User: The target is uridine kinase from Microbacterium.

Target sequence: MRDTSATAVFDALVADITQHYGRGRILVAIEGPSAEATARFADDLAGAIRAQGRSANRASAHGDAYRPDEDDTALRATLAEFRKEDGDGYLLVDGRFLLSPRLRGAWHFRVWLEGDVPLSPESYAEQVKYVRDEAPRGQADAIYDVTTPDGPKRIWSDSC

Starting binder: PPSEEELDALVRRAMEDGGAFELDDEEAREARPEVRREAAKAVRRFPDISLEELYGVARKFVEIVLDEARRRRAARR

Folding the sequences together gives this model.
Amino acid sequence: MRDTSATAVFDALVADITQHYGRGRILVAIEGPSAEATARFADDLAGAIRAQGRSANRASAHGDAYRPDEDDTALRATLAEFRKEDGDGYLLVDGRFLLSPRLRGAWHFRVWLEGDVPLSPESYAEQVKYVRDEAPRGQADAIYDVTTPDGPKRIWSDSC
Amino acid sequence: PPSEEELDALVRRAMEDGGAFELDDEEAREARPEVRREAAKAVRRFPDISLEELYGVARKFVEIVLDEARRRRAARR
Repeated sequence: MRDTSATAVFDALVADITQHYGRGRILVAIEGPSAEATARFADDLAGAIRAQGRSANRASAHGDAYRPDEDDTALRATLAEFRKEDGDGYLLVDGRFLLSPRLRGAWHFRVWLEGDVPLSPESYAEQVKYVRDEAPRGQADAIYDVTTPDGPKRIWSDSC
Repeated sequence: PPSEEELDALVRRAMEDGGAFELDDEEAREARPEVRREAAKAVRRFPDISLEELYGVARKFVEIVLDEARRRRAARR
């Protein structure tokens, strides 16, 4: 059951996003290694955006293994189609490896999800490698611990 | 869950199979405890992990330490 604190978390995130990205066709990445937890976060964020009378669309781009030379043709086509539509709106893409070097420049706003989420041992090891290789967490505009999906917790990291 | 002896043997096998021969003696001495630590973390995170699954995880960590060693050598040039 969703509680009031979760609603406040997503309302605050919407405020952060809209402060700088209030008009146009806005691309938001929501990255985490668990498809279920990451999609849930993206759905809740879309709901919070829509509750303010704003348009929010959803797409997904998950994968099992990180490939640094992948061309991302299908994802890039989805982003291009959204960008060419008229009117203000948000496209929220939940997925994995979205903050990789080849994709990190595509987003207006980047969310990183972490925490004790369900993973297979193989998926866990892939996550460790990706994080150590690419440092995607440092590319995020917002970071959340989603160990408790009903109560995501914002994490504030220091900058150097 | 594997015994300490089983874990040590599994890590040694993963190092050998994963290409640890590419490491010099100092690099190998530093890398083996790291792979073992990460494998032990995986056992704690996944209490029902099979030895086959754990071997796969260990092989991925060997990949990680080899890649890091290659990057360190490149940076010293």

Model: All structures and outcomes here come from a prediction model, not from measurement, and real binding may differ.

User: What do the binder mutations R45H and V57F do in the first round?

Model: The pair is predicted to be strongly deleterious. In the starting binder, Arg45 on helix 2 forms a salt bridge with target Asp116 and hydrogen-bonds to the backbone of target Val117, while Val57 on helix 3 rests against target Pro121 and Ala125. The variant cannot be placed reliably. Histidine may lack the reach and charge, or phenylalanine may be too bulky.

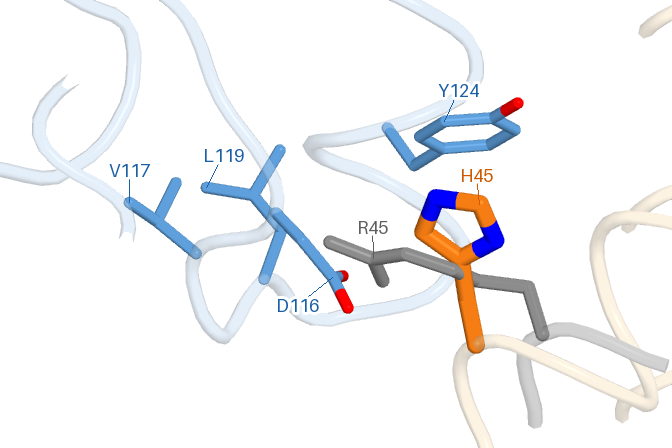
R45H near target Asp116, Val117, Leu119 and Tyr124, with the old side chain gray, the new one orange and target residues blue. Throughout, dashed lines are the polar contacts of just the one model drawn; the text goes by what most predictions agree on, which may be fewer bonds.

User: What about E53Q and E68D, both on helix 3?

Model: Predicted affinity decreases. Gln53 lies against target Pro121 as Glu53 does, and Asp68 preserves Glu68's salt bridge to target Arg132. The contacts don't explain the drop, and the starting binder stays.

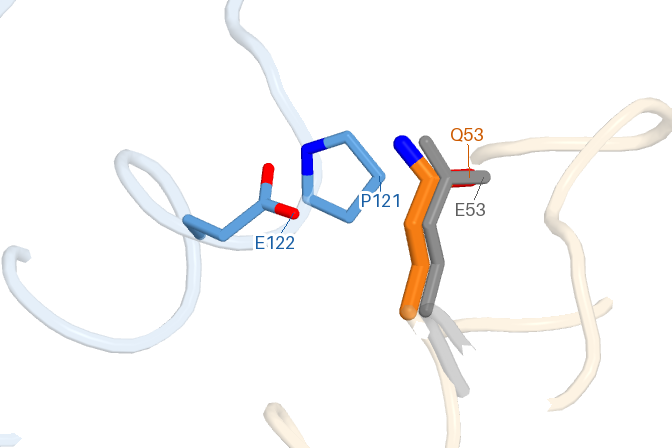
E53Q beside target Pro121 and Glu122.

User: And E34D, I49A and F61Y together?

Model: This variant ranks far lower and has no dependable binding pose. Originally, Glu34 on helix 2 pairs with target Arg132, loop residue Ile49 touches target Pro121, and Phe61 on helix 3 meets target Val128. A shorter acid, lost nonpolar surface or a hydroxyl at a hydrophobic contact could each be responsible.

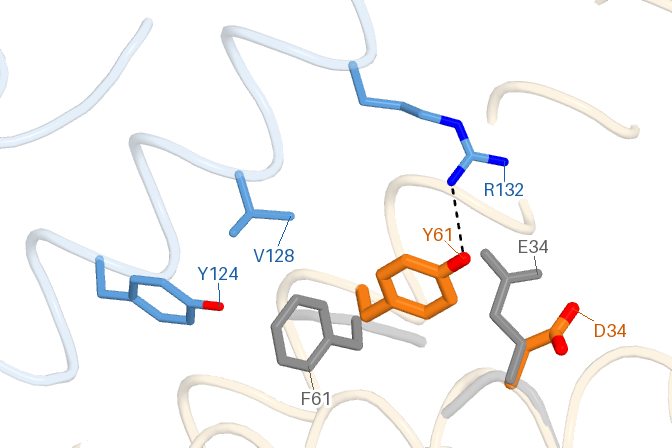
F61Y and E34D with target Tyr124, Val128 and Arg132.

User: How do V57L and K60Y fare on helix 3?

Model: They underperform badly in silico. Leu57 keeps target Pro121 but loses Ala125. Tyr60 lies against target Ala125 and Lys129 as Lys60 does, but cannot form its salt bridge to Glu126. The binder's Ile64 also leaves target Val128, so the larger side chains may be shifting the helix.

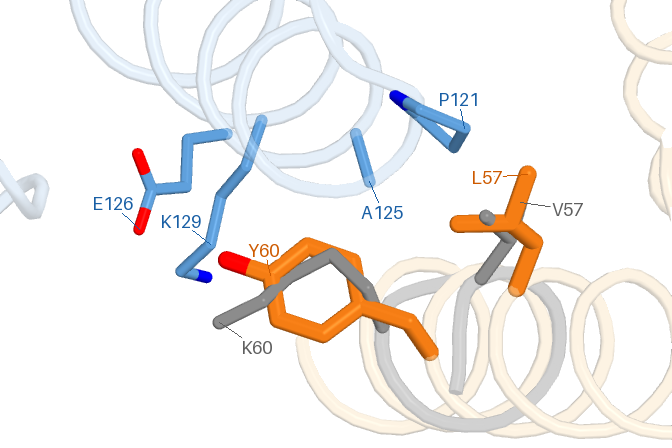
K60Y and V57L facing target Pro121, Ala125, Glu126 and Lys129.

User: What happens with E16A, S50T and A69F?

Model: They are predicted to be highly deleterious, leaving the binder's placement uncertain. Glu16 on helix 1, Ser50 in a loop and Ala69 on helix 3 have no consistent target contact to lose, so the interface offers no explanation. An effect on the binder's own fold is possible.

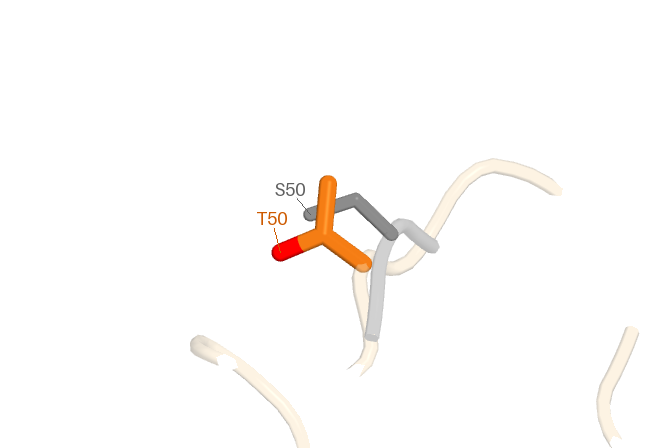
S50T, with no target residue close enough to draw.

User: What does F61I with E68Q do?

Model: It ranks lower than the starting binder. Ile61 still touches target Val128, but uncharged Gln68 gives up the salt bridge to target Arg132, which gains the binder's Glu38 as a partner. The lost pairing or the smaller side chain at 61 could account for the decline.

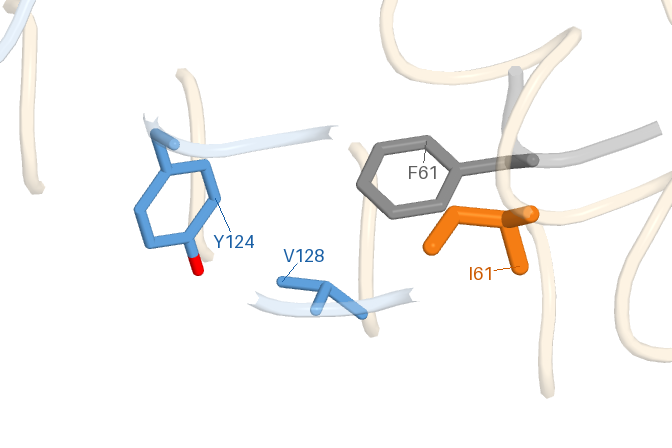
F61I near target Tyr124 and Val128.

User: And K60F with R71F?

Model: Predicted affinity decreases sharply, and no reliable complex emerges. On helix 3, Lys60 pairs with target Glu126 and Arg71 with target Asp133. Phenylalanine can sustain neither salt bridge, and its ring may suit this charged surface poorly.

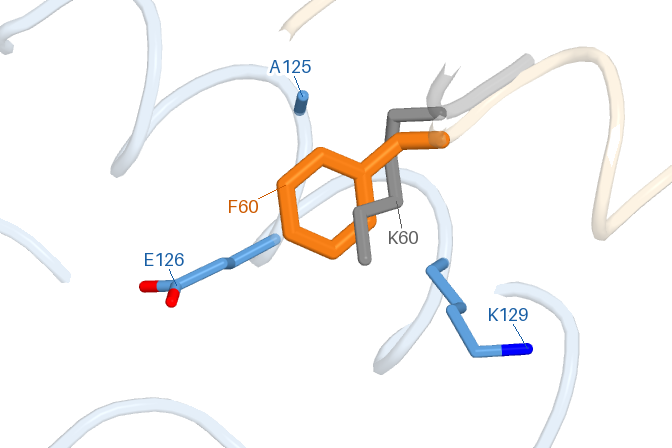
K60F beside target Ala125, Glu126 and Lys129.

User: How about K60I and L66F?

Model: This pair is predicted to be beneficial and becomes the best design so far. Ile60 lies against target Ala125 and Glu126, giving up lysine's salt bridge and its contact with Lys129. Position 66, also on helix 3, has no lasting target contact before or after. Binder Phe61 now reaches target Ala125, Glu38 pairs with target Arg132, and Glu63 replaces Asp67 as the partner of target Lys129.

A compact hydrophobic residue at 60 may let the helix sit better, though Phe66 could contribute indirectly. The Glu126 salt bridge appears dispensable, so its loss alone is unlikely to explain the earlier results with aromatic residues.

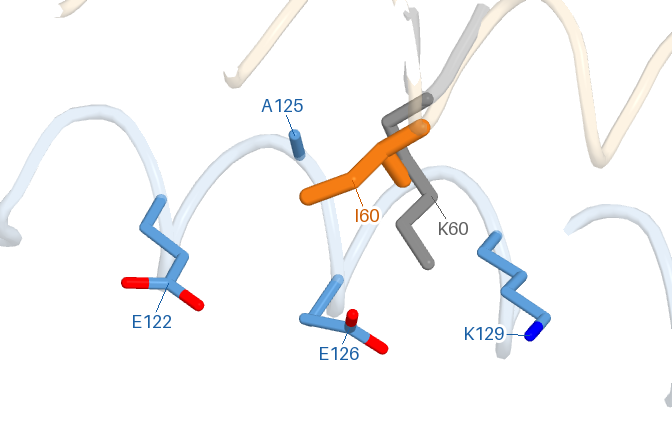
K60I with target Glu122, Ala125, Glu126 and Lys129.

User: On that new background, what do V57E and R71E do?

Model: They rank far lower, with no trustworthy pose. Glu57 would put a charge where valine meets the nonpolar Pro121 and Ala125 of the target. Arg71 now only grazes target Asp133, but an acid there could repel it. Either might cause the drop.

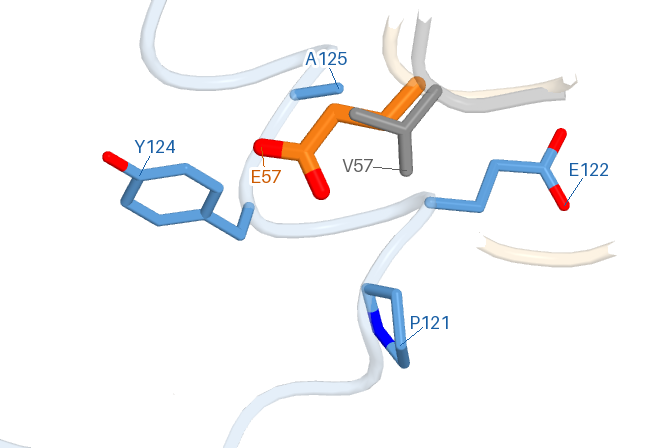
V57E, laid onto the earlier design's pose, near target Pro121, Glu122, Tyr124 and Ala125.

User: What about F46H and I64F?

Model: The variant underperforms by a wide margin in silico, and its position on the target is unresolved. Loop residue Phe46 nestles among target Leu119, Ser120, Pro121 and Tyr124, which probably suit a smaller, polar ring less well. Ile64 on helix 3 lies against target Val128, Lys129 and Arg132, where phenylalanine may not fit.

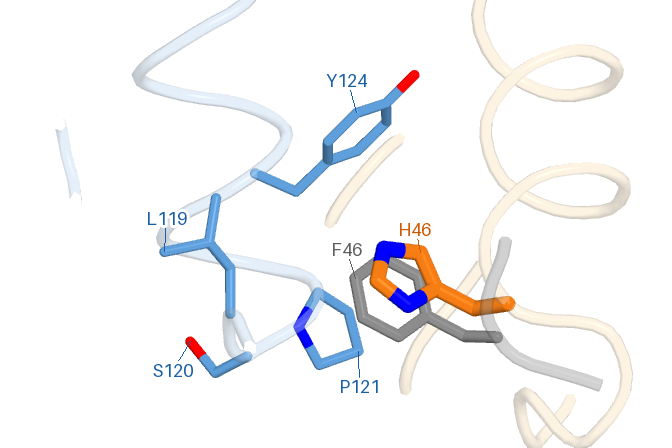
F46H among target Leu119, Ser120, Pro121 and Tyr124.

User: What does A20E do alone?

Model: It is predicted to be neutral and is not carried forward. Neither alanine nor glutamate at this loop position engages the target consistently, which fits the lack of change.

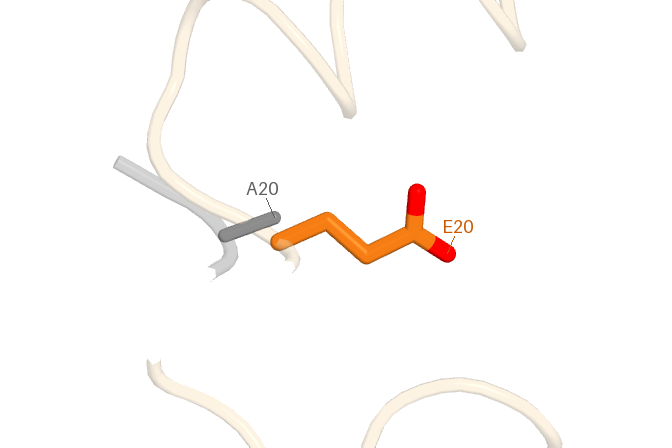
A20E, with no target residue within drawing range.

User: And E38L, on helix 2?

Model: Predicted affinity increases, making this the best design so far. Glu38's salt bridge to target Arg132 gives way to light leucine contacts with Val128 and Arg132. Binder Glu63 also loses its pairing with target Lys129, and binder Arg37 comes near the like-charged Arg132.

Those changes look costly, so the contacts don't fully explain the gain. Perhaps an acid is redundant here, with Glu34 and Glu68 available to Arg132, and leucine better suits Val128 or stabilizes the helix.

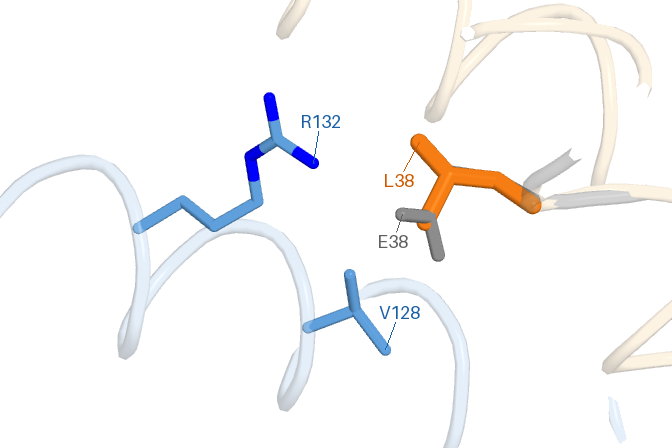
E38L next to target Val128 and Arg132.

User: What does R45H do by itself in this design?

Model: It ranks lower, so Arg45 stays. Histidine retains arginine's contact with target Tyr124 but loses the Asp116 salt bridge and the hydrogen bond to the Val117 backbone. Binder Phe61 gains contact with target Tyr124, while Ile60 leaves target Glu126. This single mutation suggests that arginine's reach and polar tip matter. The larger drop in the first round may reflect V57F or the different background.

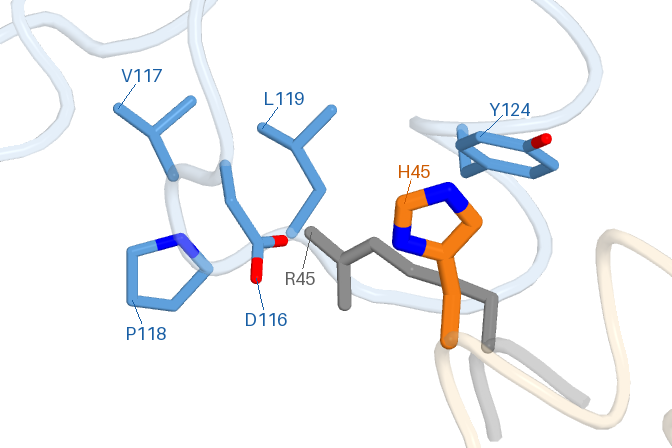
R45H by target Asp116, Val117, Pro118, Leu119 and Tyr124.

User: How do F46M and I49M fare?

Model: Together they are predicted to be severely deleterious, and the model finds no convincing pose. Both binder loop residues normally touch target Pro121, with Phe46 also covering Leu119, Ser120 and Tyr124. Methionine is nonpolar but flexible, so this patch may need defined shapes as well as hydrophobicity.

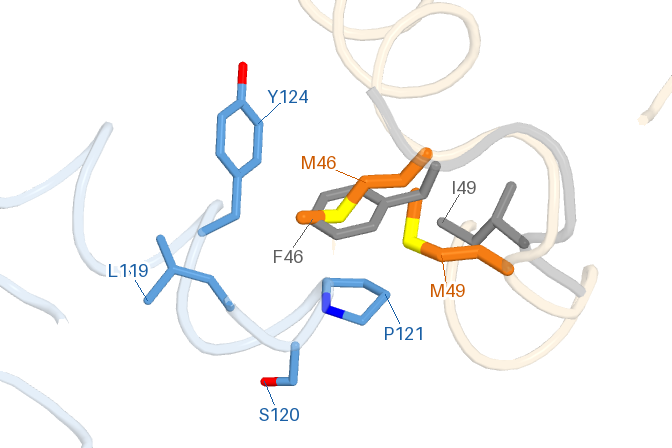
F46M and I49M, laid onto the earlier design's pose, with target Leu119, Ser120, Pro121 and Tyr124.

User: What about E26D, P33A and I64V?

Model: This combination outperforms the best design so far in silico and takes its place. Val64 keeps isoleucine's contacts with target Lys129 and Arg132 but lets go of Val128. Positions 26 and 33 on helix 2 make no regular target contact in either form. Valine may ease the fit, or removing proline may steady the helix, but no variant separates the mutations.

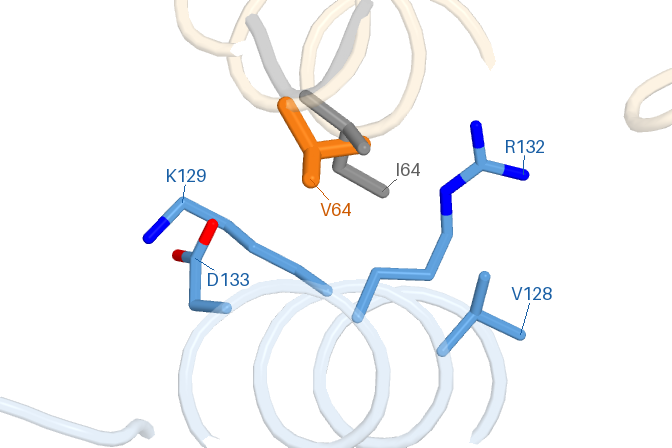
I64V facing target Val128, Lys129, Arg132 and Asp133.

User: And E63Y, on helix 3?

Model: Predicted affinity decreases steeply, so Glu63 stays. Glutamate only brushes target Lys129, whereas tyrosine lies against it. The added contact doesn't explain the loss, though a negative charge may be useful near that lysine even without a steady salt bridge.

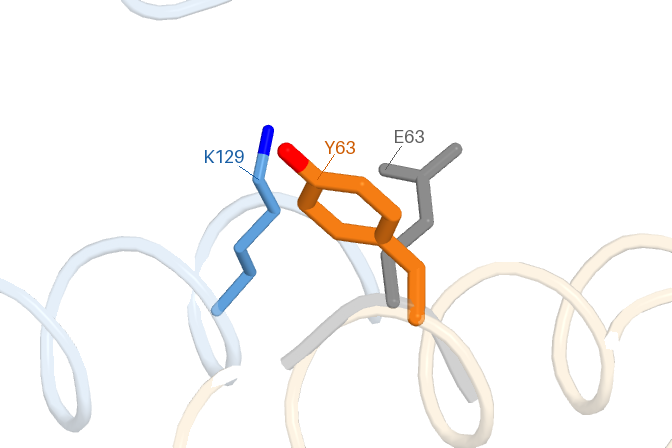
E63Y beside target Lys129.

User: Which design is best overall?

Model: The one carrying E26D, P33A, E38L, K60I, I64V and L66F. It ranks far higher than the starting binder, and its interface is predicted with confidence.

Final binder: PPSEEELDALVRRAMEDGGAFELDDDEAREARAEVRRLAAKAVRRFPDISLEELYGVARIFVEVVFDEARRRRAARR

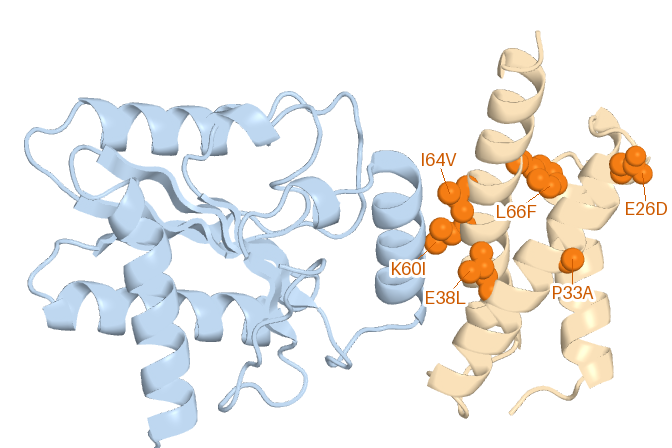
The whole final complex, with the target pale blue, the binder pale orange and side chains that differ from the start as orange spheres.

User: What does this target want from a binder?

Model: The predictions favor a closely fitted nonpolar center. The binder's Phe46, Ile49 and Val57 surround target Pro121, with Phe46 and Ala42 meeting Tyr124. Along the target helix, compact Ile60 covers Ala125, Glu126 and Lys129, aromatic Phe61 meets Ala125 and Val128, and small Val64 touches Lys129 and Arg132. Most of these preferences are inferred from combined mutations.

At the edges, the model favors a long hydrogen-bond donor, binder Arg45, reaching the target's Val117 backbone, and glutamates at 34 and 68 pairing with target Arg132. Single mutations support arginine over histidine at 45, leucine over glutamate at 38, and glutamate over tyrosine at 63.

The predictions argue against aromatic rings at binder positions 57, 60 and 64, extra bulk or charge at 57, and polar or flexible replacements at 46, although each appears only alongside other mutations. They also caution against judging a design by its salt bridges, since both K60I and E38L give one up in designs that rank higher.